Side-chain swaps in a nanobody designed against a Virgibacillus response regulator

The target was a response regulator from an unclassified Virgibacillus: MQKKILVVDDQAGIRLLLTDLFTSKGYHVTTATTGKEALDIINTNPFHLIIVDYRLPIFNGTEILDQLHQNEREIPAFLMSGFEESIREEAAQYSQVKAVLTKPFDVEEMVELVKSVIG

The starting binder was this nanobody, numbered sequentially along the chain: QVQLVESGGGLVQPGGSLRLSCAASGFTSRLLEMAWFRQAPGKEREGVSWLSLITGRTTYVDSVKDRFTISRHNANNTVYLQMNMLKPEDTAIYYCAAALLIVSGRRPSDFDYWGQGTQVTVSS

Co-folded model of the target and the binder:
Amino acid sequence: MQKKILVVDDQAGIRLLLTDLFTSKGYHVTTATTGKEALDIINTNPFHLIIVDYRLPIFNGTEILDQLHQNEREIPAFLMSGFEESIREEAAQYSQVKAVLTKPFDVEEMVELVKSVIG
Amino acid sequence: QVQLVESGGGLVQPGGSLRLSCAASGFTSRLLEMAWFRQAPGKEREGVSWLSLITGRTTYVDSVKDRFTISRHNANNTVYLQMNMLKPEDTAIYYCAAALLIVSGRRPSDFDYWGQGTQVTVSS
Repeated sequence: MQKKILVVDDQAGIRLLLTDLFTSKGYHVTTATTGKEALDIINTNPFHLIIVDYRLPIFNGTEILDQLHQNEREIPAFLMSGFEESIREEAAQYSQVKAVLTKPFDVEEMVELVKSVIG
Repeated sequence: QVQLVESGGGLVQPGGSLRLSCAASGFTSRLLEMAWFRQAPGKEREGVSWLSLITGRTTYVDSVKDRFTISRHNANNTVYLQMNMLKPEDTAIYYCAAALLIVSGRRPSDFDYWGQGTQVTVSS
């Protein structure tokens, strides 16, 4: 079974990089640019992992996680951030969050993190 | 509240083997990763091996690959490090660590709980 990843980031370069990277590793990748778009996609499609930028414009990445929790959707999540220490404490409050990705990130480490969580 | 206790260190000749154990107790159900780190005299603490408690995936630093094996006991949160073909440069204090999150880089600062360490000395 092909594992499915949703990538949520408002930066096109990140979406393209992660799509290219994970597709090359055999994952199916869908992208979203906003939290609203991400939630709409999640409501109609299954995913094995959600990789979301912590600081989206206007709409924090954790708001996505709050909505998923309220709807009883137990989907593993990674949070991406450039502020490692502060995001780690907040991320630990969300049981859905399995990993934190600090930008800039090493592509080999990114692949290893995904494999550590979803195989 | 999570406590990690290492054991199994000691003095061994080059080429020898040791098996380290790390017993985790307390509220361990939220742990997602366990790891071994080591610190040689005058050096920074460095990662040795990592084990995902979610998938069982193992990772090793290049210098110990094919010589060390990280594994987990089925019935509890005990993690082992089997160290074969030991070299003098493996001499260090070995620490067990555990994390509530898996963080890229997997540095010492990314781990939430630490044992007190166990000494491994490889000397003729």

All structures and binding effects described here were computed, and would need experiments to confirm them.

The first variant paired I54W in the binder's CDR2 loop with S104Y in CDR3, and the predicted result was a loss of binding. Binder I54 had rested against target V117, while S104 had hydrogen bonded to the backbone of target strand residues V100 and T102. The variant could not be placed on the target with confidence. Either aromatic ring may have been too bulky, and neither was kept.

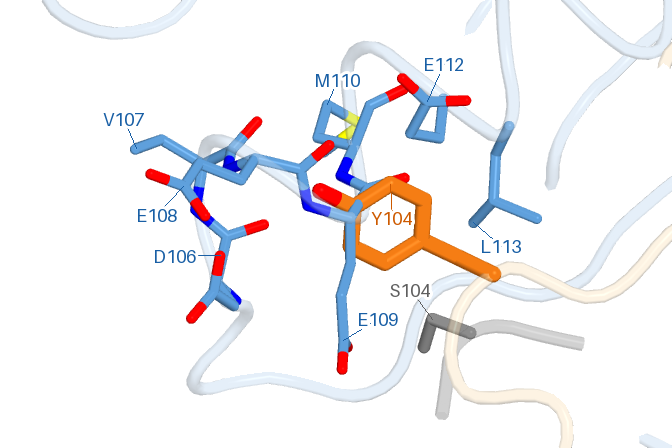
S104Y, with the variant laid onto the earlier design's pose, showing the old side chain in gray, the new one in orange and target residues including E108, E109 and L113 in blue. In every panel, a dashed line is a polar contact in that particular model; the text counts only contacts that most of the models share.

For S104Y combined with R107N, both in CDR3, the computed binding outlook was negative. Binder R107 had made no stable contact with the target, and again no reliable bound arrangement emerged. Suspicion fell on the tyrosine common to both variants, although it was never tested alone. The starting design was retained.

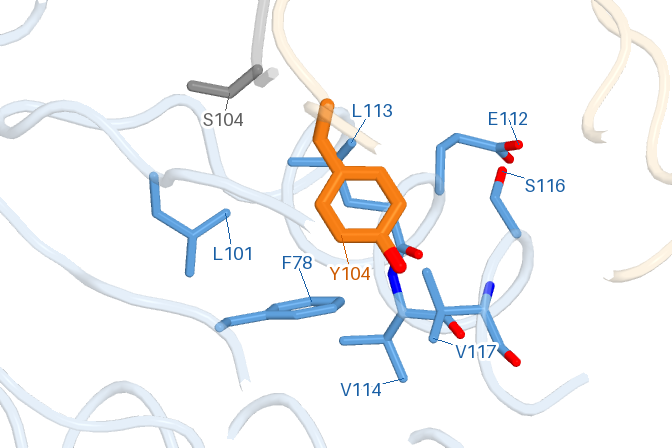
S104Y, with the variant laid onto the earlier design's pose, shown with target residues including L101, L113 and V117.

The I54M variant's predicted binding paralleled that of the starting design. Methionine kept the contact with target V117 and also reached target K98, while binder R30 and L101 gained contacts with target A92 and R88, respectively. These additions brought no clear advantage, so isoleucine stayed.

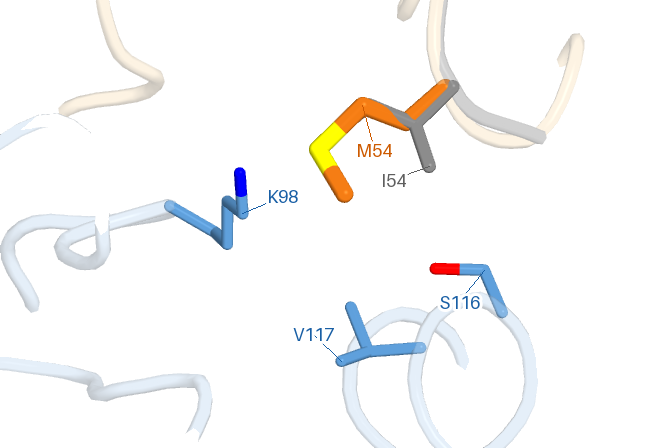
I54M, with the old binder laid onto the new pose, beside target K98, S116 and V117.

Modelled next was G105T in CDR3, and it appeared to enhance binding. The glycine backbone had hydrogen bonded to target E109, whereas threonine instead lay against target T102. A side chain here may have both covered more of the target strand and stiffened the loop. This became the best design so far.

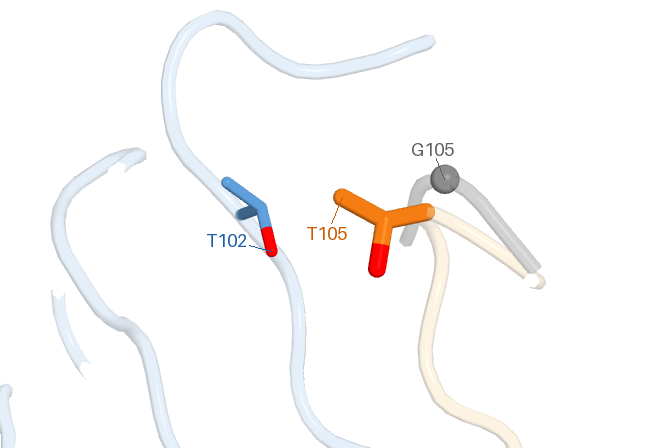
G105T, with the old binder laid onto the new pose, beside target T102.

Applied to the best design so far, the neighbouring swap S104T favored binding in the prediction. Threonine preserved serine's hydrogen bonds to the backbone of target V100 and T102 and added a contact with target L101. Since threonine is serine with an extra methyl group, the likely benefit was nonpolar packing gained without disturbing the polar bonds. The swap was carried forward.

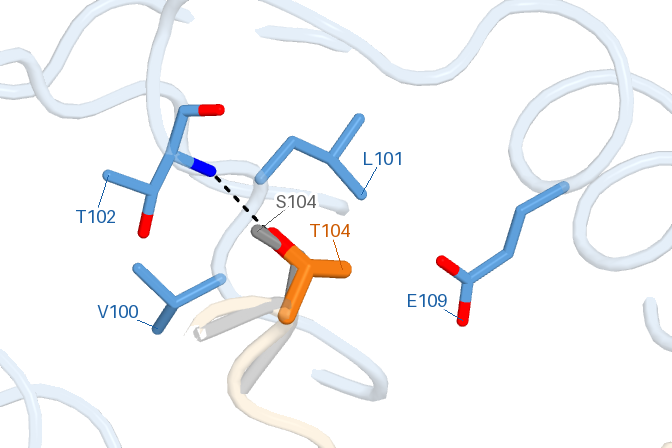
S104T with target V100, L101, T102 and E109.

In computed binding, the variant carrying I54L in CDR2 and V103Y in CDR3 was impaired. Binder position 54 traded its contact, by then with target L113, for S116 and V117 on the same helix. Tyrosine lay against target R88 and V100, as valine had, and added a hydrogen bond to the R88 backbone. Nearby, however, binder L101 lost touch with target V97 and K98, suggesting that the loop sat less well. Neither swap could be blamed alone, and the pair was set aside.

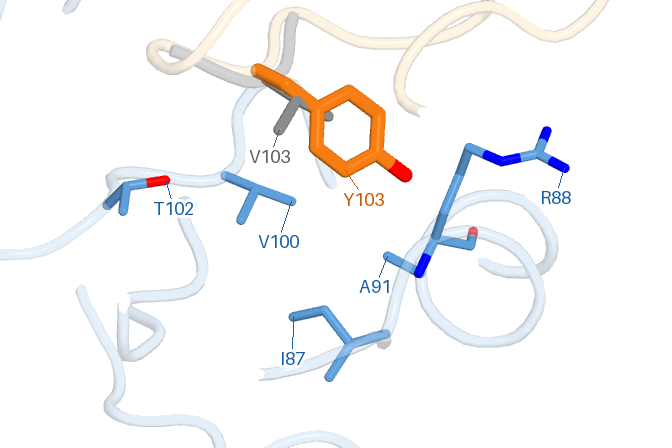
V103Y with target I87, R88, A91, V100 and T102.

When the binder took on I102V together with V103Y, the predicted result was a large loss of binding. Binder I102 had paired its backbone with target K98 and V100 and touched target A99, while V103 had leaned on target R88 and V100. The variant had no dependable pose from which to read new contacts. Changing these adjacent residues may have upset the backbone pairing, and neither swap was kept.

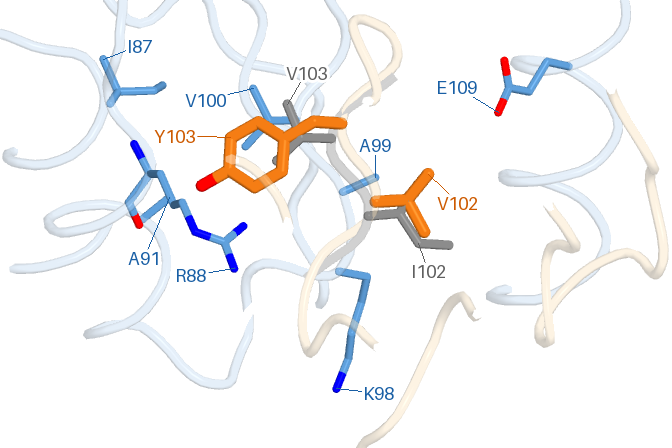
I102V and V103Y with target residues including R88, K98, A99 and V100.

For L101A with V103Y, the modelled outlook was positive. Binder L101 had spread across target R88, A91 and the stretch from V97 to V100, whereas alanine touched only K98. Tyrosine kept valine's partners, target R88 and V100. Elsewhere, binder I54 gained target S116 and binder I102 lost target A99. Because positions 101 and 103 had shared target partners, shrinking one plausibly made room for a ring at the other, which would fit the poorer showing of both earlier V103Y variants. The two swaps entered the best design so far.

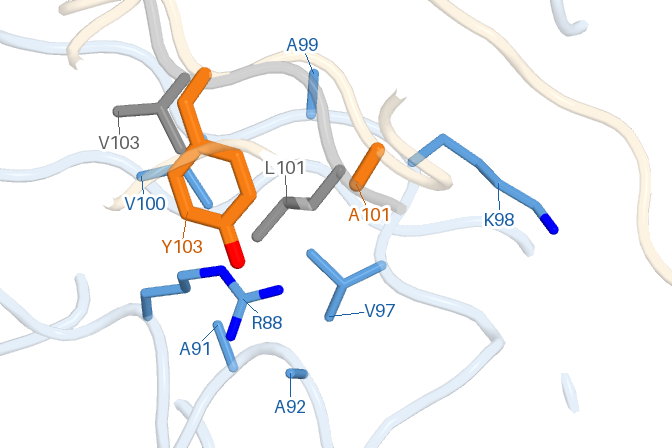
L101A and V103Y with target residues including R88, A91, K98 and V100.

The variant with I102Q and D112K, both in CDR3, was predicted to underperform the best design so far. Glutamine maintained the backbone pairing with target K98 and V100 and added a hydrogen bond to target E109. Binder D112, however, had formed a salt bridge with target R88, and lysine found no lasting partner. Giving an arginine's partner a positive charge was a likely cost, though the glutamine may also have contributed. Both were dropped.

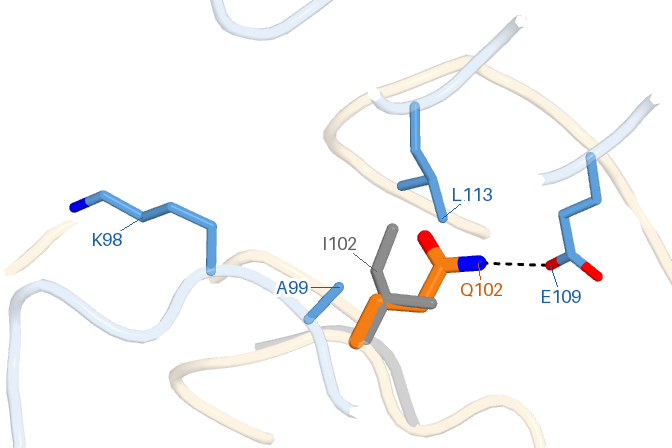
I102Q with target K98, A99, E109 and L113.

The next swap modelled was T55I in CDR2, and it appeared to impair binding severely. Threonine and isoleucine both sat against target helix residues E112 and L113, so the contacts did not explain the loss. Possibly a small side chain with a hydroxyl suited the charged E112 better than a larger hydrocarbon did. Threonine stayed.

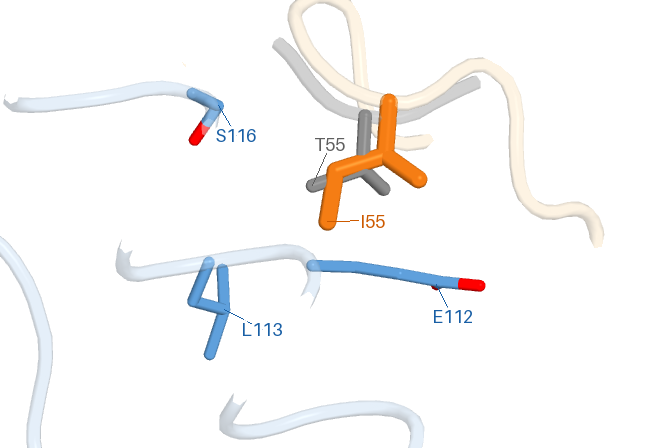
T55I with target E112, L113 and S116.

Applied together, the CDR3 swaps Y103F and D110N strongly disfavored predicted binding. Phenylalanine still lay against target R88 and V100, and binder position 110 only grazed R88 before and after. Binder A101 lost its contact with target K98, however, and T104 lost a hydrogen bond to the backbone of target V100. Removing the tyrosine hydroxyl, a negative charge near the arginine, or both may have shifted the loop. The pair was not retained.

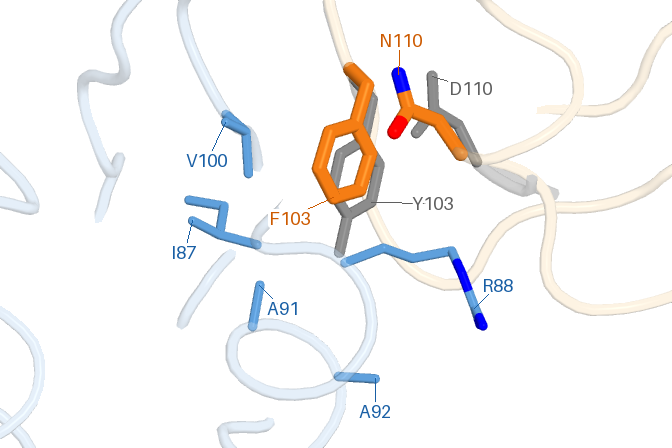
Y103F and D110N with target I87, R88, A91, A92 and V100.

As for binding, the variant with A99G in the binder's CDR3 was computed to be improved. Neither alanine nor glycine held a steady contact with the target, but binder I102 now settled against target A99 and L113. The effect was therefore probably indirect, with glycine's greater backbone freedom letting the loop seat itself more closely. This became the best design so far.

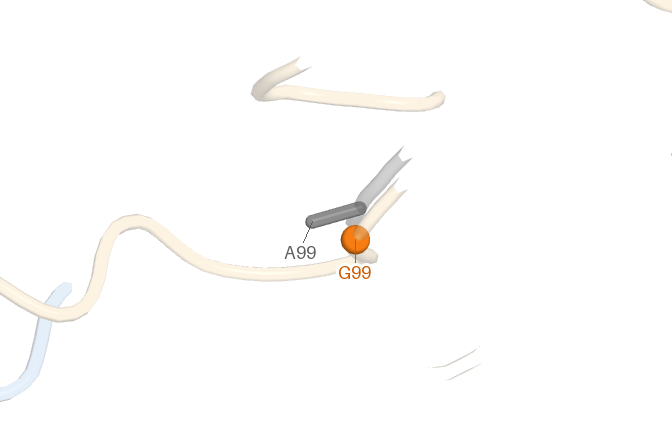
A99G in the binder, with no target residue near enough to be drawn.

When the binder took on I54L in CDR2 and I102T in CDR3, the predicted result was an improvement in binding. I54 had only brushed target L113, S116 and V117, whereas leucine packed against target K98, L113 and V117. Binder T102 preserved the backbone pairing and the contact with target L113, though not that with target A99. Binder R30 also gained a hydrogen bond to the backbone of target A92, binder L100 met the same alanine, and T104 reached target E109. Both swaps were kept, with their separate shares unknown. Since I54L had earlier belonged to a poorer variant, its value may have depended on the accompanying residues.

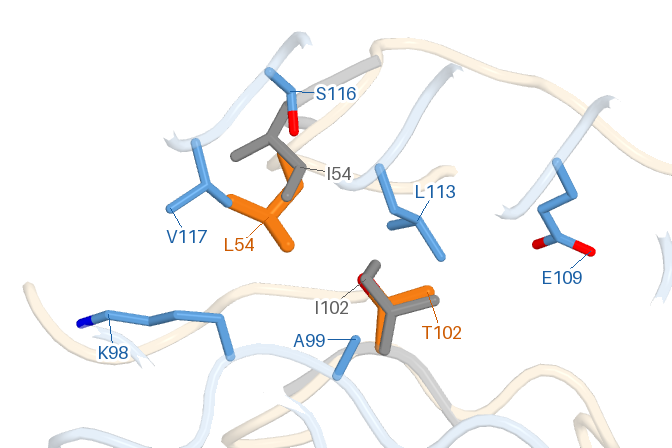
I54L and I102T with target residues including K98, L113, S116 and V117.

For L54V, the computed binding outlook was strongly negative. Valine touched only target S116, giving up leucine's contacts with K98, L113 and V117. Binder T55 also lost target L113, and R30 in CDR1 lost target A92 and S95. The shorter side chain probably could not span the gap between target K98 and the helix, with consequences for the neighbouring loop. Leucine was retained.

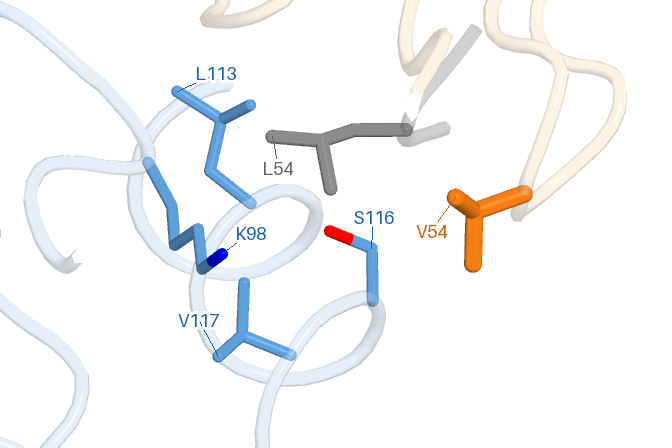
L54V with target K98, L113, S116 and V117.

The variant with L100F in CDR3 underperformed the best design so far in predicted binding. Both side chains rested on target A92, and binder R107 gained a hydrogen bond to the backbone of target E85, so the contacts offered no clear reason for the decline. The larger ring found no additional partner and was not kept.

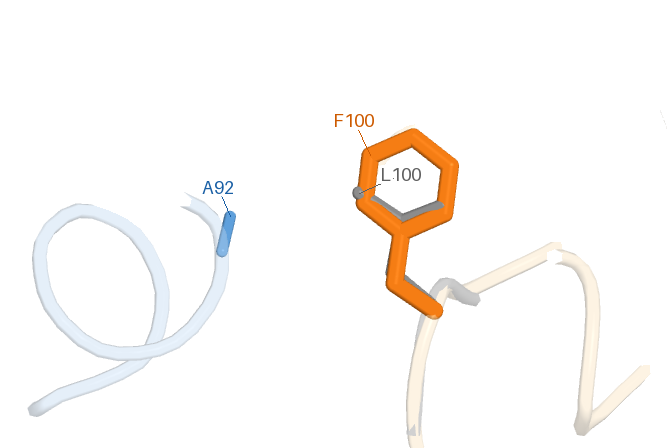
L100F with target A92.

The reversion Y103V was then modelled, and it appeared to weaken binding greatly. Valine still touched target R88 and V100, but binder T104 lost its contact with target E109. This single swap isolated the value of tyrosine in the remodelled loop. Its broad ring probably covered the arginine more fully than valine could, even though their partners were the same. Tyrosine stayed.

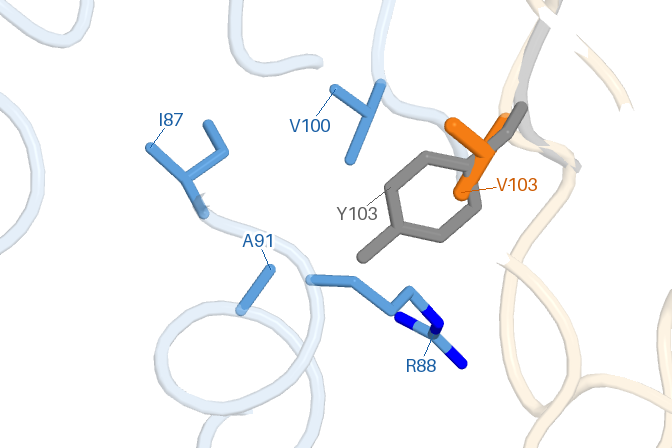
Y103V with target I87, R88, A91 and V100.

Applied to the best design so far, D112S in CDR3 was predicted to disfavor binding. Aspartate had both packed against target R88 and formed a salt bridge with it, while serine offered only a hydrogen bond. Together with the earlier variant containing D112K, this suggested that the negative charge itself mattered. The swap was not adopted.

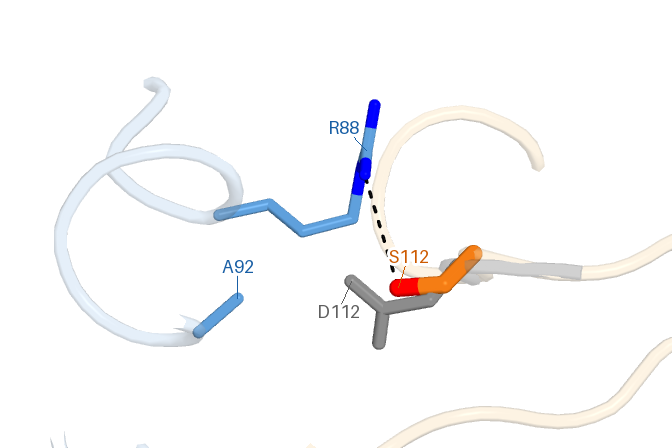
D112S with target R88 and A92.

The best design overall carried I54L, A99G, L101A, I102T, V103Y, S104T and G105T. It had a confidently modelled interface and was predicted to bind far better than the starting nanobody.

Its sequence was: QVQLVESGGGLVQPGGSLRLSCAASGFTSRLLEMAWFRQAPGKEREGVSWLSLLTGRTTYVDSVKDRFTISRHNANNTVYLQMNMLKPEDTAIYYCAAGLATYTTRRPSDFDYWGQGTQVTVSS

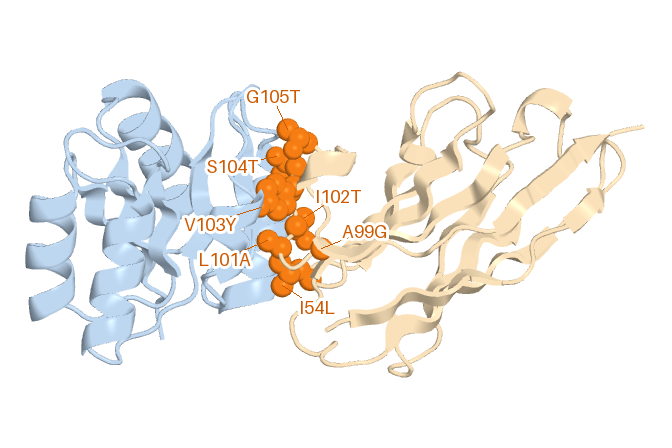
The whole final complex, with the target in pale blue, the binder in pale orange and the side chains that differ from the start as orange spheres.

Taken together, the predictions favored a binder whose CDR3 paired its backbone with target K98 and V100 through positions 102 and 104. Threonine suited this stretch, helping on its own at binder 104 and 105, against target L101 and T102 respectively, and as part of a pair at binder 102. Target R88 was best served by tyrosine at binder 103 and a negative charge at binder 112. The tyrosine was favored in the company of a small alanine at binder 101, and glycine at binder 99 seemed to help the loop settle. In CDR2, the predictions favored leucine at 54, long enough to reach target K98, L113 and V117, and a small polar threonine at 55. Binder R57 and R106, which were never varied, formed salt bridges with target E112 and E109, respectively.

The predictions argued against valine at binder 54, isoleucine at 55, phenylalanine at 100, a return to valine at 103 and loss of the charge at 112. They also disfavored tyrosine at 104, tryptophan at 54, valine or glutamine at 102 and the Y103F and D110N combination, although these were seen only in double swaps.